Designing a minibinder against a DUF2508 domain-containing protein

The binder covers a helical surface of a DUF2508 domain-containing protein from Bacillota. Tryptophan, tyrosine, methionine and isoleucine side chains lie among charged and polar ones there, and a 63-residue minibinder meets them with two helices joined by a loop. All structures and binding effects described here are computer predictions, not measurements.

Target sequence: MVSGLMENEREKNHSAEMSLPESIEQARREWQDAQDYYNTVTDKDLIDHAAYMIQAAEKKYIYLMKRARAEGIVNSKYTTSEH

Starting binder: SPEEEQIERSIRLTRLIIRSSREILAQNPGLSKEDYEDLIDIIEGGSRDVEELERRLRELRAQ

Computed backbone of the complex, before any changes:
């Protein structure tokens, strides 16, 4: 059962476009990586750049989550018409 | 069934964005007002959505 879902996701990846959940997980990793970079950067000339990298990654991450919620609501008709 | 799979995907996606939203709130208290409100909306609305979807999934499986 679980392996079937994993294989389906691999087949989608082979079709050339990341799914929305995969894009969110990638954005989360990029956001965490940017924070790690900021916390380890020692070059004073790079500190502001590292801070902007966190902000950019965070905006992308939030954007994708907002998009996923909007798509989840549309795909989850059962929550909007229950009553 | 296709209906169960769609509901399971929706639950998984919604839980992902709830968890992610909480993570940002915990690590960045200096968010803009707009971003803060967006994340709160995701958490509160998403939590209600998950509860409803889980109830419906149980109903389908009980048939």
């Amino acid at each position: 059962m679980v392996s079937g879902l994993m294989e389906n996701e691999r087949e989608k990846n082979h079709s050339a476009e990341m799914s929305l959940p995969e894009s969110i997980e990638q954005a989360r990793r990029e956001w965490q990586d940017a924070q790690d970079y900021y916390n380890t950067v020692t070059d004073k000339d790079l500190i502001d750049h590292a801070a902007y990298m966190i902000q950019a990654a965070e905006k992308k991450y939030i954007y994708l989550m907002k998009r996923a919620r909007a798509e989840g609501i549309v795909n989850s008709k059962y929550t909007t018409s229950e009553h | 069934s296709p209906e169960e799979e769609q509901i399971e995907r929706s639950i998984r996606l919604t839980r992902l964005i709830i968890r992610s939203s909480r993570e940002i709130l915990a690590q960045n208290p200096g968010l803009s007002k707009e971003d803060y409100e967006d994340l709160i909306d995701i958490i509160e609305g998403g939590s209600r959505d998950v509860e409803e979807l889980e109830r419906r999934l149980r109903e389908l499986r009980a048939q």

Each trial alters the incumbent, the best design so far, and is judged against it. Swaps are always in the binder, and target residues are identified as the target's.

1. Swapping Q to R at position 27, D to N at position 35 and I to L at position 42 gives a better predicted binder, the new incumbent. R27, on the first helix, still rests against target W31 but loses the hydrogen bond to target Q35. On the second helix, N35 replaces a salt bridge to target K59 with a hydrogen bond, and L42 covers target M65, K66 and R69 as isoleucine does. These contacts do not explain the gain, and no single swap can claim it.

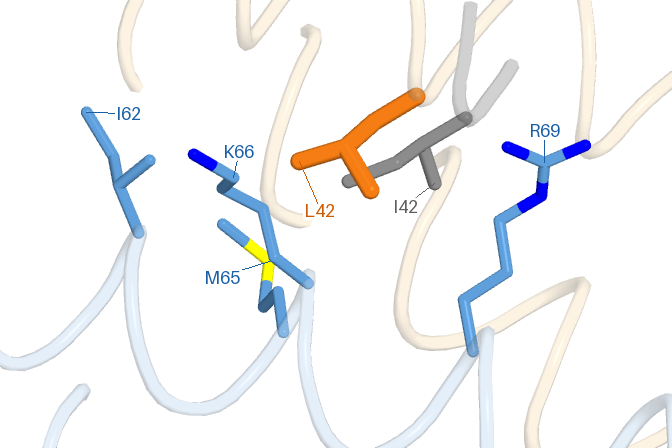
I to L at position 42 beside target I62, M65, K66 and R69, with the old side chain gray, the new one orange and target residues blue. In every panel, a dashed line is a polar contact in that particular model; only those that persist from model to model count as bonds in the text.

2. With E to F at position 23, L to R at position 42 and D to E at position 49, predicted affinity decreases sharply, and the incumbent stays. The variant cannot be placed reliably, so its contacts are unknown. Phenylalanine cannot keep E23's salt bridge to target R28, and R42 would bring positive charge toward target K66 and R69. Either could plausibly hurt.

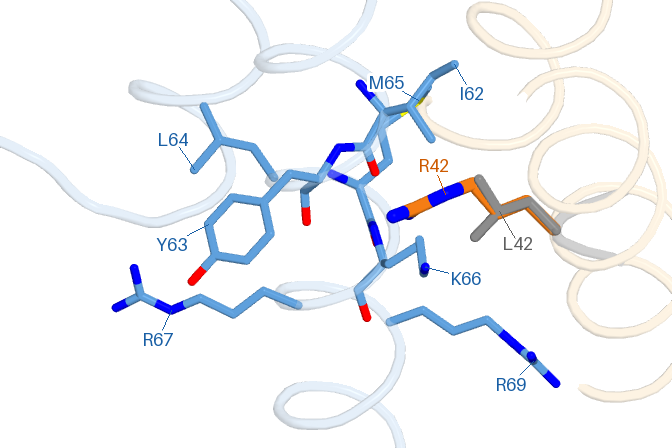
L to R at position 42, laid onto the earlier pose, near target M65, K66 and R69.

3. The swap of G to Q at position 46 is strongly disfavored by the calculation and is dropped. G46, on the second helix, only grazes target R69, and the variant has no dependable pose. Since glycine lacks a side chain, the likely problem is too little room for glutamine.

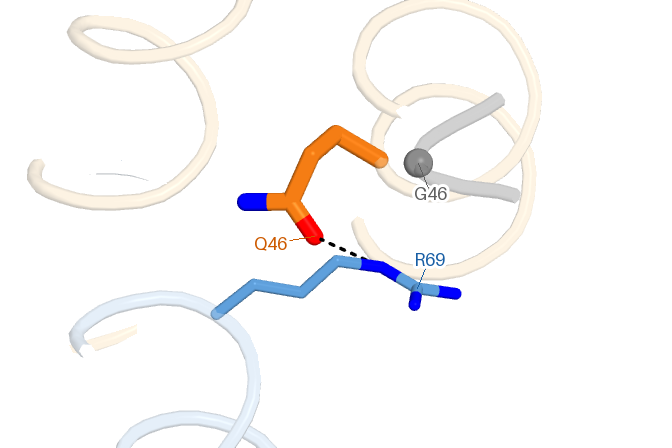
G to Q at position 46 beside target R69.

4. Changing L to F at position 16 makes a poorer predicted binder, so leucine stays. Both side chains reach from the first helix to target I24, and the ring finds no new partner. Elsewhere, binder D41 loses its salt bridge to target R69, perhaps because the added bulk alters how the binder sits.

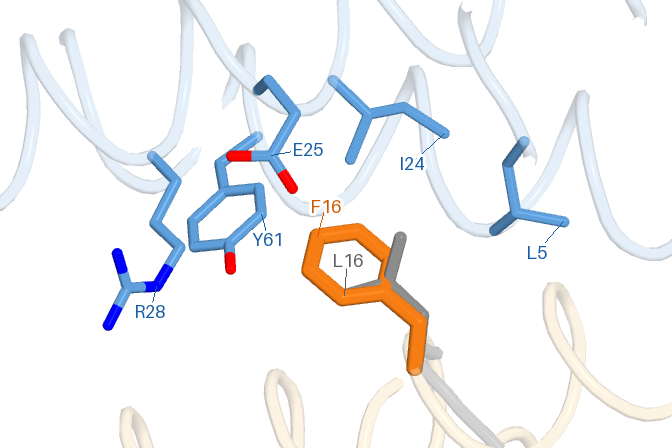
L to F at position 16, with the old binder laid onto the new pose, near target I24, E25, R28 and Y61.

5. Together, I to T at position 24, N to E at position 28 and N to Q at position 35 are predicted to be very harmful, and none is kept. The smaller T24 retains target W31 but loses target E58 and Y61. In the loop, E28 gains contacts with target W31 and Q35, yet puts negative charge near target E58, which N28 hydrogen-bonds. Binder Q35 bonds to target E58 instead of target K59. Lost packing and repulsion are both reasonable suspects.

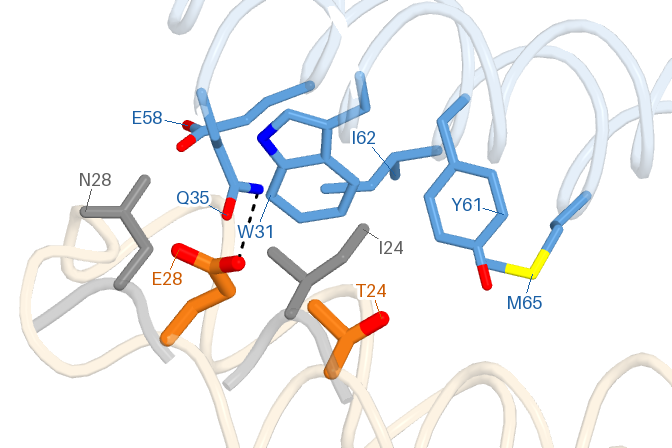
I to T at position 24 and N to E at position 28, near target W31, Q35, E58 and Y61.

6. A design with E to V at position 23, L to Q at position 42 and G to D at position 45 is far less likely to bind, by the model, and is set aside. No trustworthy pose emerges. The swaps remove the acid facing target R28, put a polar group by target M65, and add a side chain where the binder's backbone hydrogen-bonds to target R69. Their effects cannot be separated.

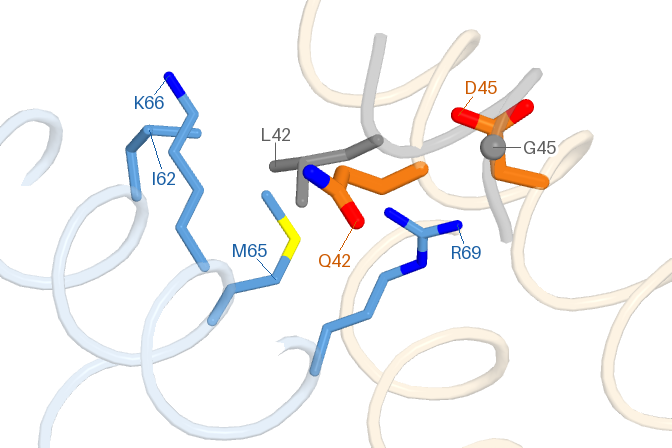
L to Q at position 42 and G to D at position 45, near target M65, K66 and R69.

7. Swapping D to T at position 49 is predicted to be harmless but no help, so the incumbent stands. D49, on the second helix, forms a salt bridge with target R69 and touches target I73, whereas T49 makes no lasting contact. The bridge appears dispensable, possibly because binder D41 gains a backbone hydrogen bond with the same arginine.

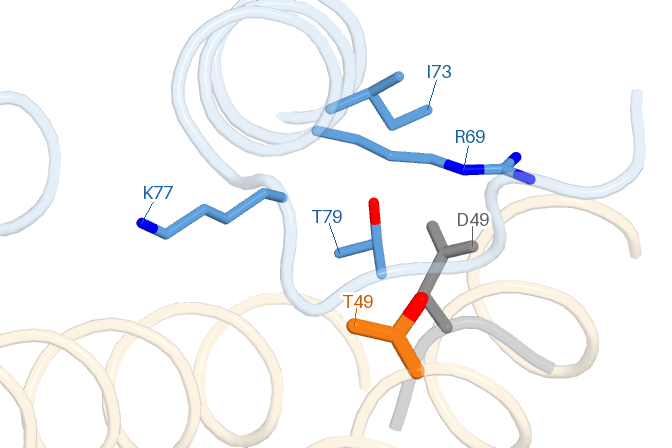
D to T at position 49 near target R69, I73, K77 and T79.

8. With S to Y at position 20, predicted affinity increases, and the variant becomes the incumbent. Serine, on the first helix, hydrogen-bonds to target Y61 and touches target M65. Tyrosine spreads across target I24, E25, R28 and Y61 and hydrogen-bonds to that glutamate. A broad ring with a polar tip seems to suit this mixed patch, outweighing the loss of binder L16's contact with target I24 and binder D41's bridge to target R69.

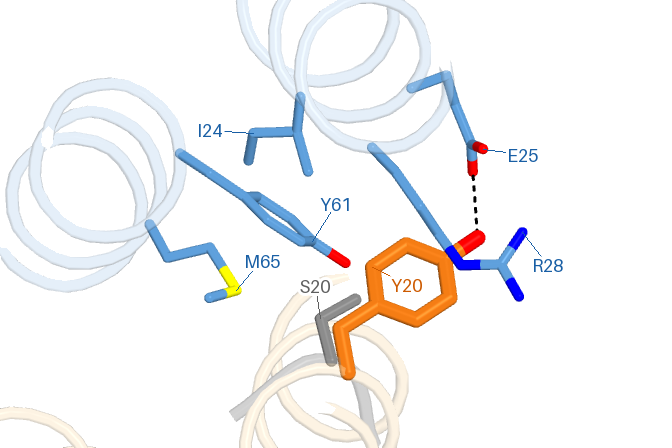
S to Y at position 20 among target I24, E25, R28, Y61 and M65.

9. The swap of E to L at position 23 yields a much poorer predicted binder and is discarded. Leucine lies against target R28 and W31 but cannot form glutamate's salt bridge with the arginine, and binder Y20 loses its packing against target E25. This lone swap suggests that nonpolar contact cannot replace the charge pair.

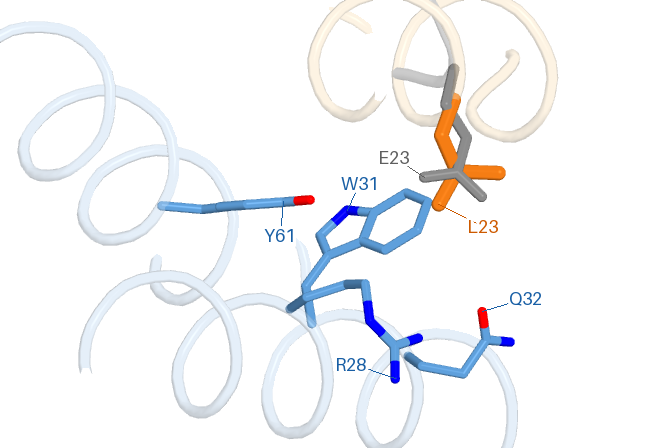
E to L at position 23 near target R28, W31, Q32 and Y61.

10. The combination of G to S at position 30, L to P at position 31 and N to E at position 35 is favored by the calculation and carried forward. Neither new loop residue holds onto the target, so L31's contact with target E58 disappears. E35 keeps target I62, gives up the hydrogen bond to target K59 and sits near the like-charged target E58. Binder Y20 gains target M65, while binder I17 loses target R69. Proline may stiffen the loop, but the contacts leave the gain unexplained.

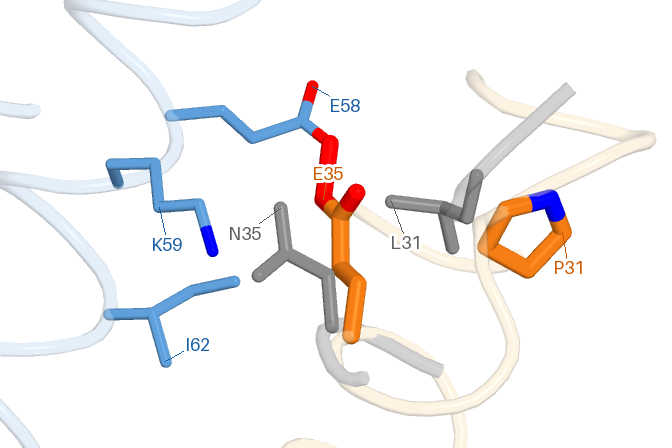
N to E at position 35 and L to P at position 31, near target E58, K59 and I62.

11. Swapping I to W at position 17, E to W at position 35 and D to N at position 49 is predicted to be harmful, and the incumbent remains. W17 adds target P21, I24 and V74 to its neighbors, W35 hydrogen-bonds to target E58, and N49 loses the bridge to target R69. The binder shifts, separating its Y20 from target M65 and its E23 from target W31, and breaking its N28 hydrogen bond to target E58. The large rings may win their contacts at the expense of established ones.

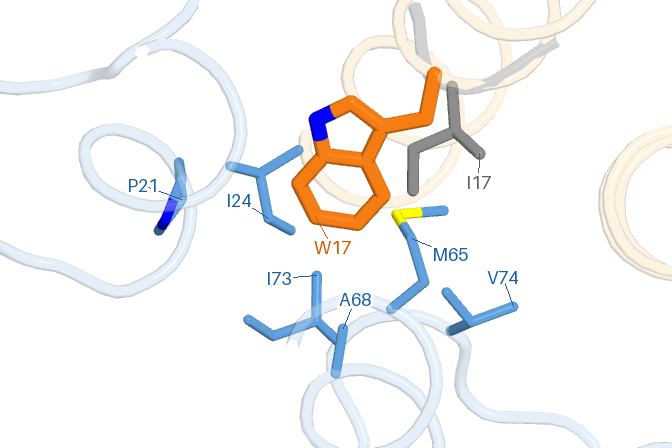
I to W at position 17, with the old binder laid onto the new pose, near target P21, I24, M65, A68 and V74.

12. After R to L at position 27, D to E at position 38 and D to I at position 49, the design is much less likely to bind, by the model, and is dropped. Its placement is too uncertain to read contacts from. Leucine cannot supply the hydrogen bond that R27 now makes with target Q35, nor isoleucine the bridge to target R69, and E38 lengthens the acid facing target K66. The cause remains unresolved.

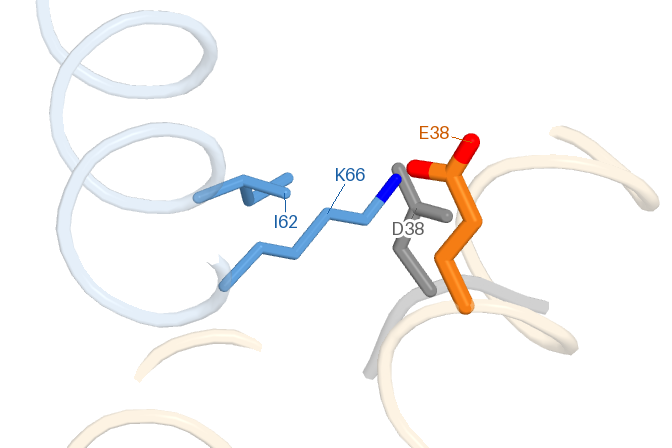
D to E at position 38 beside target I62 and K66.

13. Changing E to D at position 23 leaves predicted affinity about the same, and glutamate is retained. The shorter acid loses target W31 but preserves the salt bridge to target R28, while binder I24 picks up target I62. Read alongside trial 9, this points to charge as the important feature here.

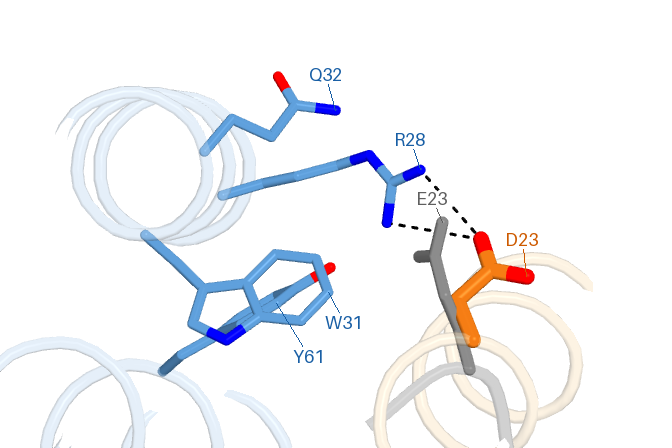
E to D at position 23 near target R28, W31, Q32 and Y61.

14. The set of Y to S at position 20, R to N at position 27 and D to E at position 38 is disfavored by the calculation and is not adopted. N27 preserves the hydrogen bond to target Q35, and E38 the bridge to target K66. Serine, however, cannot reach target I24, E25 or R28. Given trial 8, the missing tyrosine probably contributes.

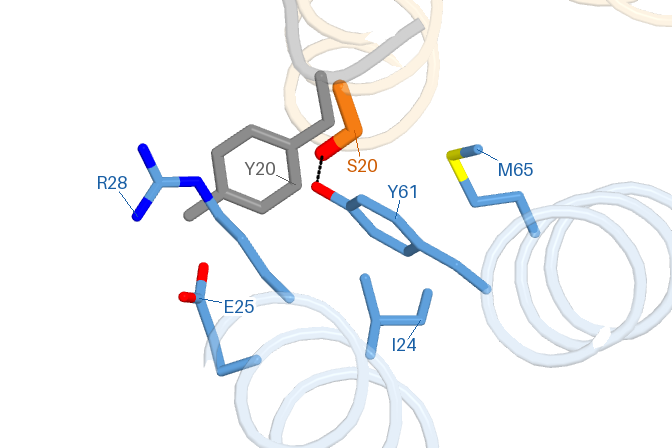
Y to S at position 20 among target I24, E25, R28, Y61 and M65.

15. With N to R at position 28, D to M at position 49 and L to S at position 60, predicted affinity decreases greatly, and the incumbent holds. None of the new residues engages the target steadily, though L60 does not either. N28's hydrogen bond to target E58 vanishes, and binder R27 pairs with that glutamate, abandoning its bond to target Q35. Since trial 7 tolerates losing D49's contacts, suspicion leans toward this rearrangement or a less stable second helix.

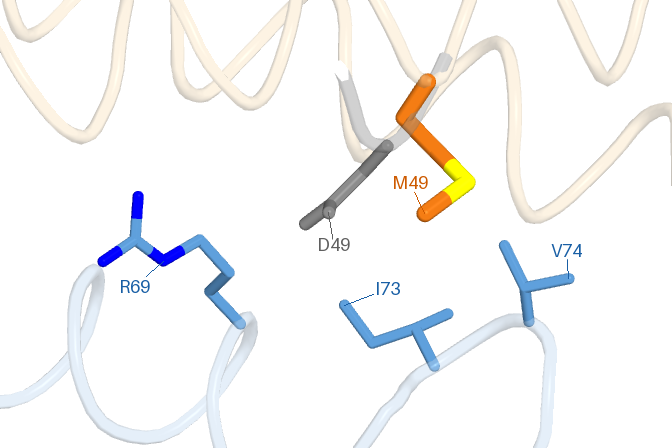
D to M at position 49 near target R69, I73 and V74.

16. The swap of E to D at position 3 is predicted to be neutral and is not kept. Near the start of the first helix, E3 rests on target T79, while D3 only brushes target Y78. Binder I17 regains target R69. This edge of the interface seems tolerant of either acid.

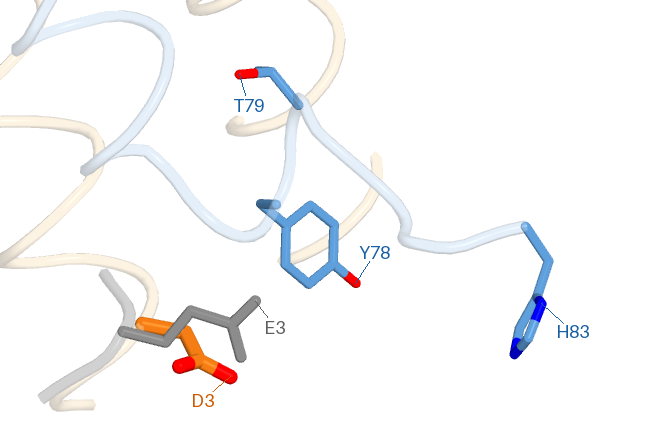
E to D at position 3 near target Y78, T79 and H83.

The best design overall comes from trial 10 and is a far better predicted binder than the start, from which it differs by Y20, R27, S30, P31, E35 and L42.

Final binder: SPEEEQIERSIRLTRLIIRYSREILARNPSPSKEEYEDLIDLIEGGSRDVEELERRLRELRAQ

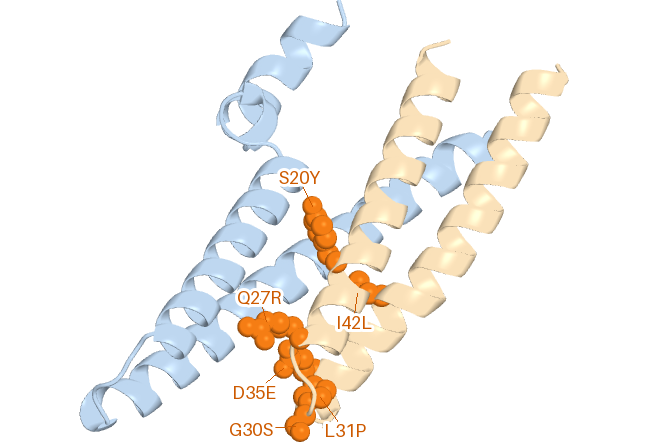
The final complex, with the target pale blue, the binder pale orange and side chains that differ from the start as orange spheres.

For this target, the predictions most clearly favor tyrosine at binder position 20, spanning target I24, E25, R28 and Y61, an acid at position 23 to pair with target R28, and glycine at position 46 beside target R69. Less directly, grouped swaps support aliphatic side chains at positions 17, 24 and 42 along target W31, Y61 and M65. They also support keeping R27 and N28 as hydrogen-bond partners for target Q35 and E58, D38 opposite target K66, and G45 against target R69. Positions 3, 35 and 49 allow some variation.

The predictions argue against a nonpolar residue at position 23, a long side chain at 46 and phenylalanine at 16. More tentatively, they discourage polar or positive residues at 42, charged ones at 28, and large rings that displace the binder.